Nanobody substitutions against the UPF0311 protein J4H85_10200

The target, from Micrococcales: MPKDPPRPEPPEPPELRFFARLTIRVDAPVETGTIGSERHRIIHITGGTVEGPRIRGEILPAGADFQVIRSETATDLLAKYAIRTEDDEVLIVENVGVRTASPADVERIAAGLPVPPERVYFRCVPRLIGSGAWSWVEDRVFVGAGQRFPDRVQVDVFEVA

The starting nanobody: EVQLVESGGGLVQPGGSLRLSCAASGGTISSYSIGWFRQAPGKEREFVAAISWKKKLIAYADSVKGRFTISADNSKNTAYLQMNSLKPEDTAVYYCAKAREGQVTDWGQGTLVTVSS

The site spans a target helix ending at A111, the following loop through P114, and loops around A28 and P150. The binder's CDR1 and CDR2 meet the helix, CDR3 reaches between target A28 and P150, and framework F37 and F47 rest on target D151 and P114, respectively.

All structures and outcomes here are computed, not measured. Numbering is sequential along each chain, without an antibody scheme, and residues are the binder's unless marked as the target's. Each variant is built on, and compared with, the incumbent, the best design so far.

1. According to the structural model, combining S33I, A99M and E101Y decreases binding. In the incumbent, S33 hydrogen-bonds to the backbone of target A111, A99 grazes target G112, and E101 lies against target P29. Isoleucine lacks serine's hydroxyl, which may matter, but the variant cannot be placed reliably and no substitution is isolated.

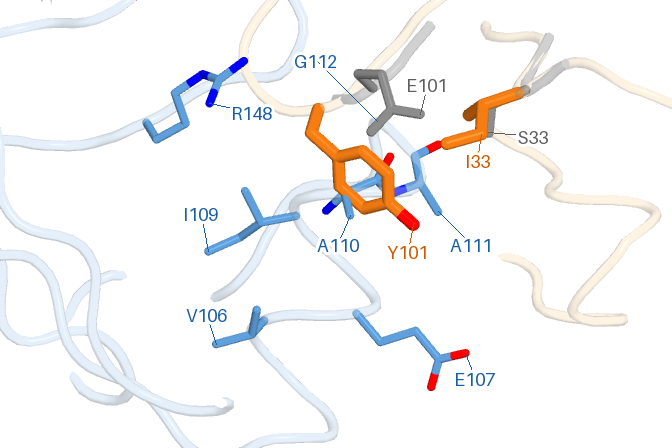
E101Y and S33I overlaid on the earlier pose near target A110, A111 and R148, with old side chains gray, new ones orange and target residues blue. Only one of the repeated predictions is pictured each time, with dashes for its possible hydrogen bonds; the description keeps to bonds found in a majority of the models.

2. For I58L, the computed verdict is neutral for binding. Either isomer only brushes target R108 and L113 from CDR2, so moving the branch point probably changes little. The starting design stays.

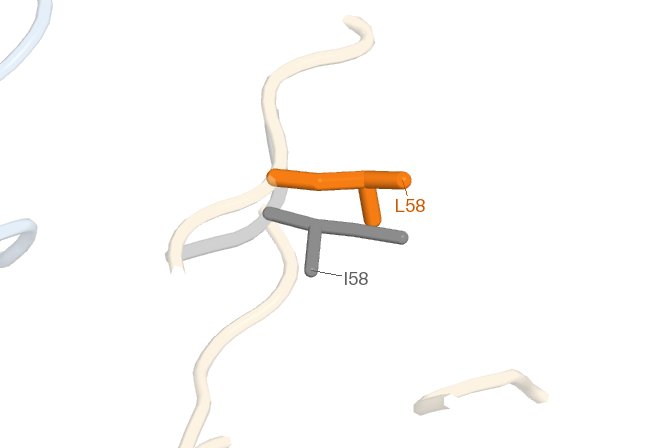
I58L, with no target residue near enough to be drawn.

3. Q103G is predicted to improve binding and is carried forward. In CDR3, glutamine's contacts with target V26, D27, A28 and R148 disappear, and glycine bonds backbone to backbone with target P150. The pose shifts, and E101 gains a salt bridge to target R41. Glycine's flexibility may let the loop settle more favorably.

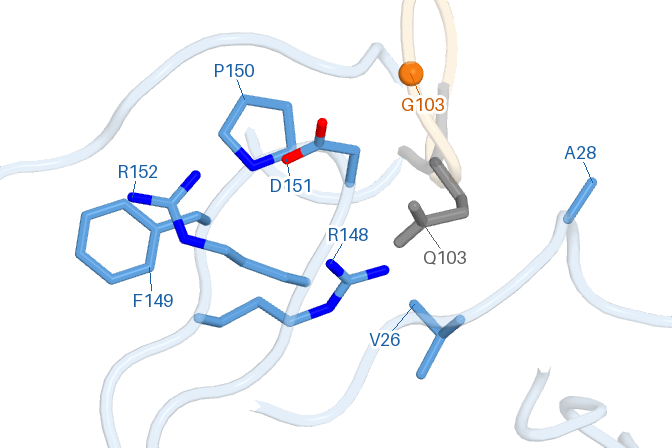
Q103G beside target V26, A28, R148 and P150.

4. Should the binder carry G102F, its affinity is expected to fall. The ring reaches target V26, P29, R41 and I43, but backbone hydrogen bonds are lost from position 102 to target P150 and from E101 to target A110. In this loop, the packing may not repay those losses.

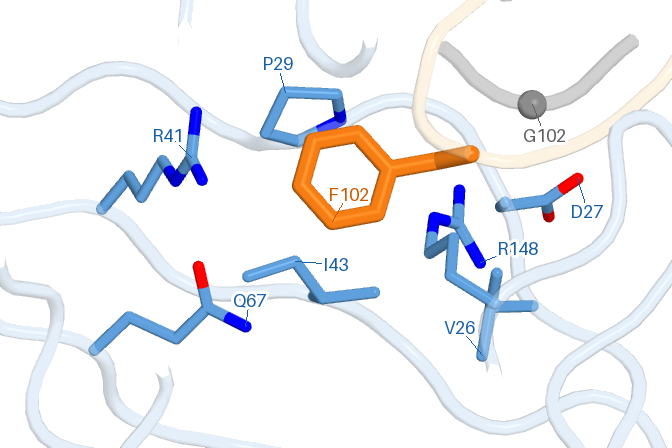
G102F among target V26, P29, R41 and I43.

5. According to the prediction, the L57G, I58N, G103I variant binds far worse than the incumbent. It removes the leucine lying against target A104, E107 and R108, alters its lightly engaged neighbor, and puts a branched residue where glycine bonds to target P150. No dependable pose separates these effects.

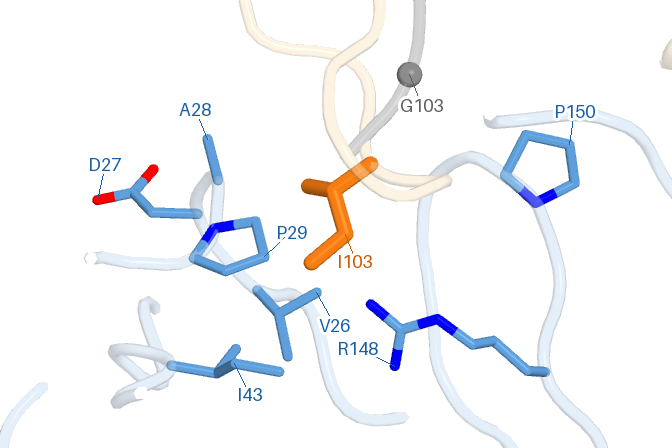
G103I near target D27, A28, R148 and P150.

6. In the model, I51M with L57F and G102Y greatly decreases binding. I51 scarcely meets target L113, whereas L57 sits on the target helix and G102 bonds to target P150. Two new rings may be hard to accommodate, although the variant's placement is uncertain.

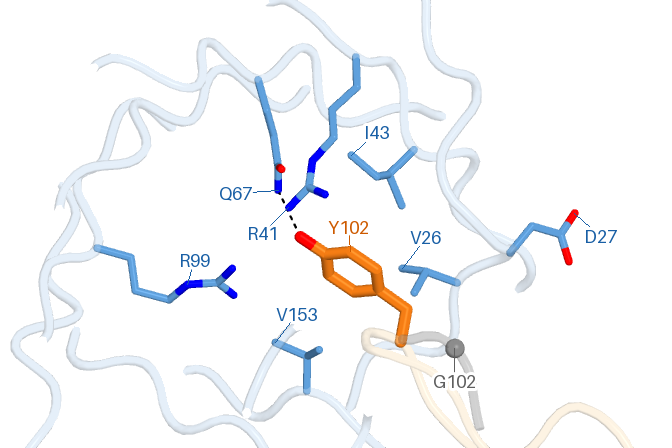
G102Y near target V26, R41, I43 and Q67.

7. Y32R, S33G and E101L together are computed to be strongly destabilizing for binding, with no trustworthy pose. Y32 only skims target A111, but S33 hydrogen-bonds to it, and E101 pairs with target R41 and R148. Losing both hydroxyl and carboxylate is a plausible cause.

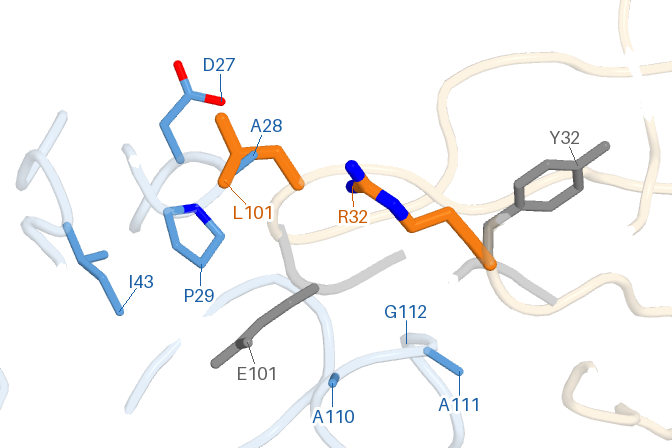
E101L and Y32R overlaid on the earlier pose near target P29, A110 and A111.

8. I58E with A59I weakens predicted binding. In the incumbent, I58 grazes target R108 and the small A59 fits against target P114. Isoleucine might crowd that proline, but without a reliable pose neither substitution can be singled out.

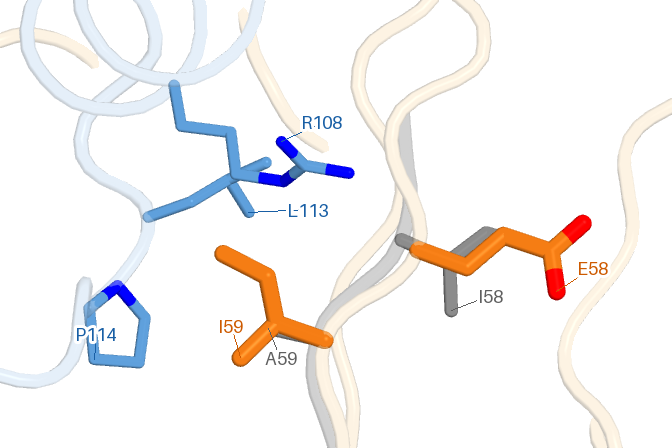
A59I and I58E overlaid on the earlier pose beside target R108, L113 and P114.

9. Should the binder carry A99L, R100S and G102F, its modelled affinity rises sharply, and all three enter the incumbent. L99 presses on target G112 and P150, where alanine made little contact. S100 gives up arginine's contact with target A28, while F102 trades a backbone bond for packing across target V26 through P29, R41 and I43. Since G102F alone was unfavorable, its neighbors appear to matter, perhaps by bracing the loop or making room for the ring.

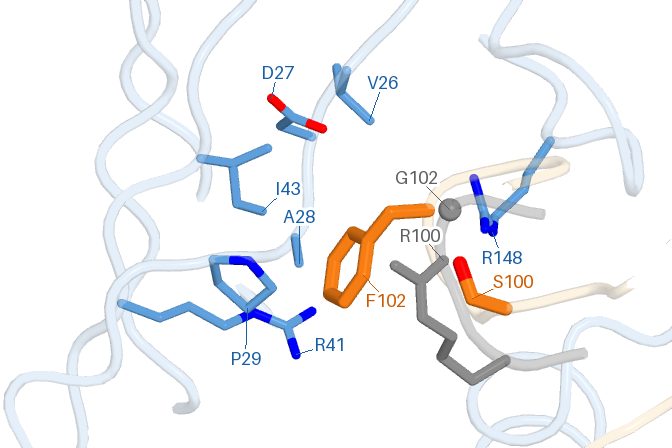
G102F and R100S beside target V26, A28, P29, R41 and I43.

10. The L57I, F102Y variant is predicted to bind worse than the incumbent. I57 keeps target R108 and adds target L113, but Y102 retains only target V26 and I43. The hydroxyl may displace the ring, though L57I could also contribute.

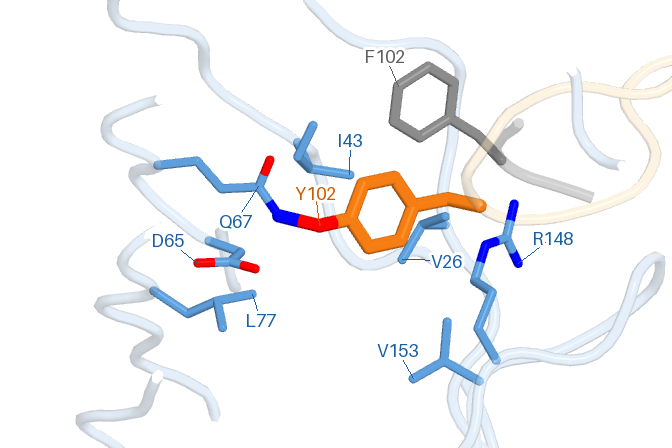
F102Y near target V26, I43, D65 and Q67.

11. According to the structural model, S52W decreases binding. The CDR2 serine lightly touches target A111 and L113. Tryptophan rests on that alanine, while K55 loses contact with target E107. The bulky indole may disturb CDR2, but the contacts offer no firm explanation.

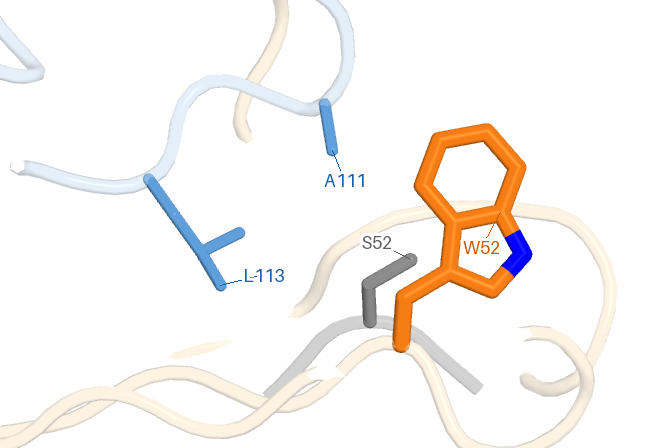
S52W beside target A111 and L113.

12. For F102H, the computed verdict is destabilizing for binding. Histidine keeps target V26, P29 and I43 but loses target D27, A28 and R41. A smaller, more polar ring probably covers this largely nonpolar patch less well.

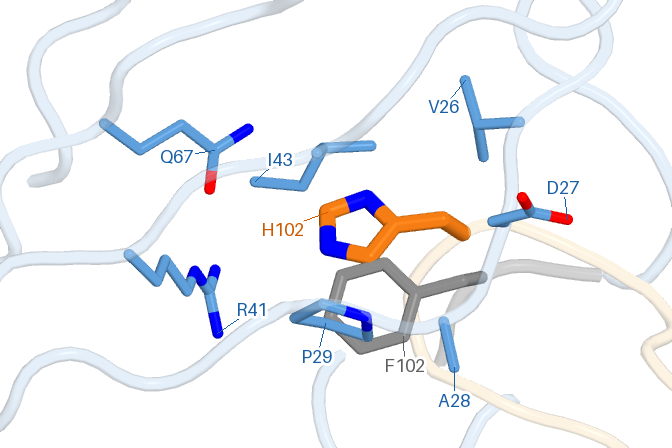
F102H among target V26, P29, R41 and I43.

13. L57G, I58L and E101Y together greatly weaken predicted binding and leave the pose unresolved. In the incumbent, L57 and the backbone of I58 engage target R108, while E101 forms salt bridges with target R41 and R99. I58L was neutral earlier, so suspicion falls on the lost leucine, the lost charge, or both.

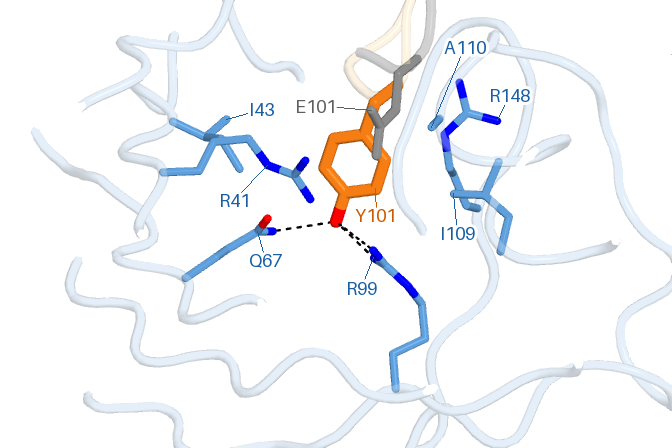
E101Y near target R41, R99, I109 and R148.

14. With I58L and F102Q, affinity is expected to fall. Position 58 keeps its backbone bond to target R108, whereas Q102 loses phenylalanine's contacts with target A28 and R41. A flexible amide seems a poor stand-in for a flat hydrophobic ring.

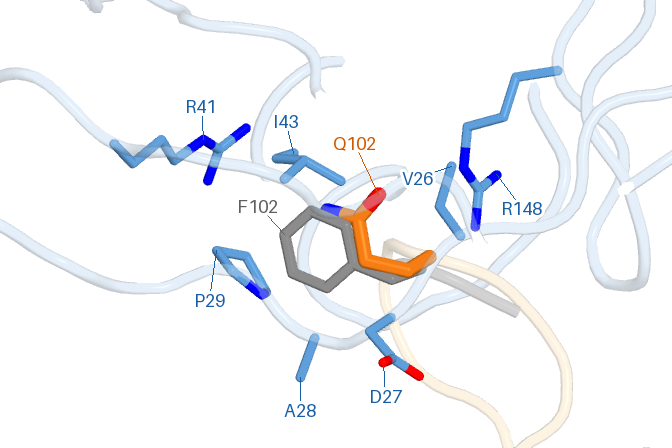
F102Q beside target V26, D27, P29 and I43.

15. According to the prediction, the I58T, S100G, G103L variant binds worse than the incumbent. Contacts at 58 and 100 are unchanged. L103 now lies on target D27 and A28, while F102 exchanges target A28 and R41 for target R99, R148 and V153. Leucine may be competing with the ring for space.

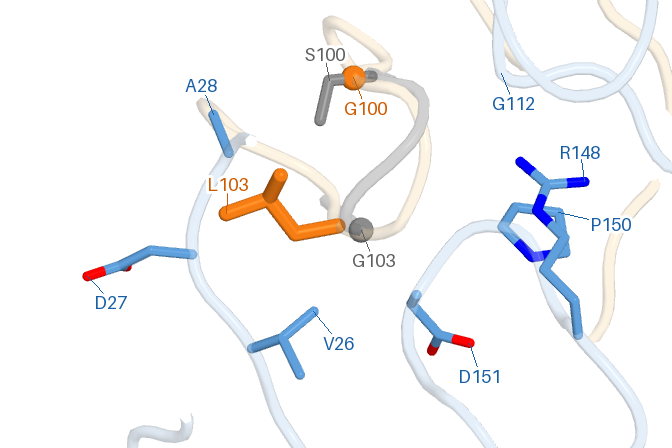
G103L and S100G near target D27, A28, G112 and P150.

16. In the model, S52N with I58E increases binding, and both are carried forward. N52 only brushes target A111, E58 loses the backbone bond to target R108 and skims target L113, and K55 leaves target E107. These contacts do not explain the gain, and neither substitution earns the credit alone.

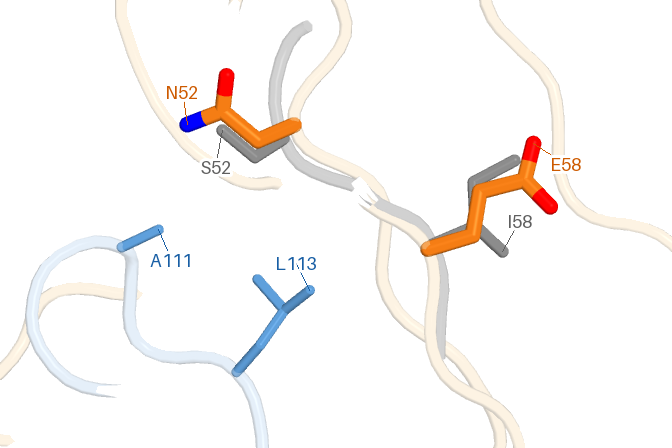
I58E and S52N beside target A111 and L113.

17. V104L is computed to be destabilizing for binding. Valine rests on target D151, and leucine adds target P150. More contact is not necessarily better: valine's compact shape may suit this end of CDR3, though the contacts do not show why.

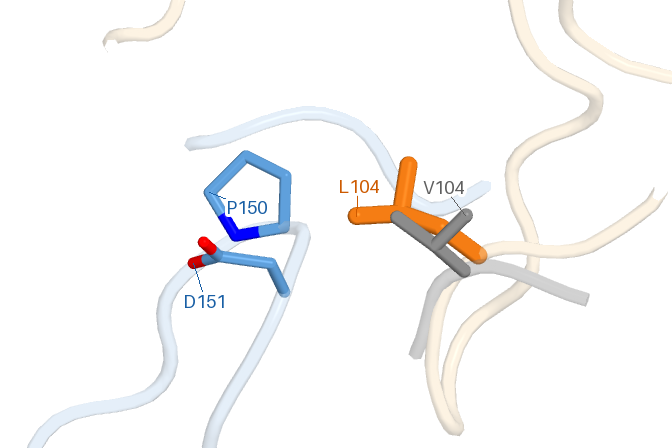
V104L beside target P150 and D151.

18. L99I, E101V and F102E together weaken predicted binding. I99 loses target P150, and V101 forfeits the salt bridges to target R41 and R99. E102 pairs with target R99 and hydrogen-bonds to target Q67, but approaches the like-charged target D65. Moving the acid along the loop apparently fails to repay the lost packing and charge pairing.

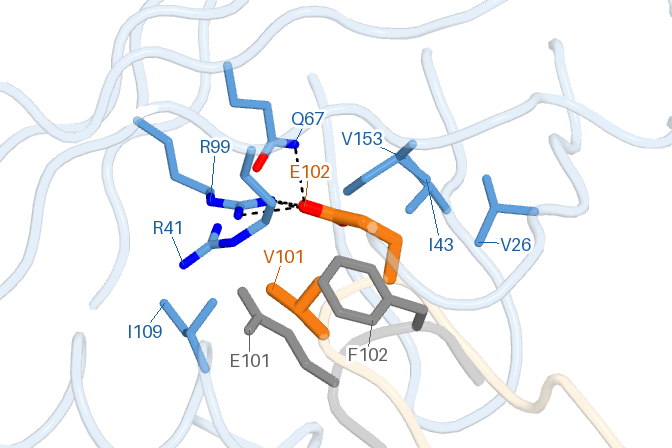
E101V and F102E among target R41, I43, Q67 and R99.

The best design is variant 16, which carries S52N, I58E, A99L, R100S, G102F and Q103G. Its interface is modelled with confidence, and it is predicted to bind far better than the start.

Its sequence: EVQLVESGGGLVQPGGSLRLSCAASGGTISSYSIGWFRQAPGKEREFVAAINWKKKLEAYADSVKGRFTISADNSKNTAYLQMNSLKPEDTAVYYCAKLSEFGVTDWGQGTLVTVSS

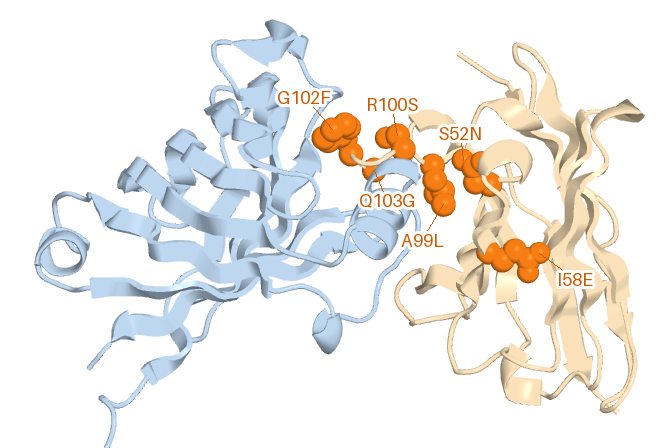
The whole final complex, with the target pale blue, the binder pale orange and side chains that differ from the start as orange spheres.

Against this target, the predictions favor a CDR3 that combines hydrophobic packing with a well-placed acid. L99 rests on target G112 and P150, E101 pairs with target R41 and R99, and F102 covers target V26, A28, P29, R41 and I43. Phenylalanine is favored in the company of L99 and S100, with glycine at 103 and valine at 104.

Around that loop, the favored design keeps the S33 hydroxyl at target A111, leucine at 57 against target R108, and small A50 and A59 along target L113 and P114. Aromatic F37 and F47 cover target P114, P150 and D151. None of these supporting positions is varied alone, so their requirements are less certain. Polar N52 and E58 are favored as a pair, for unclear reasons.

The predictions argue against tryptophan at 52, leucine at 104 and more polar replacements for F102. On the evidence of combined substitutions, they also discourage removing the E101 charge, the S33 hydroxyl or the L57 side chain, and restoring bulk at 103.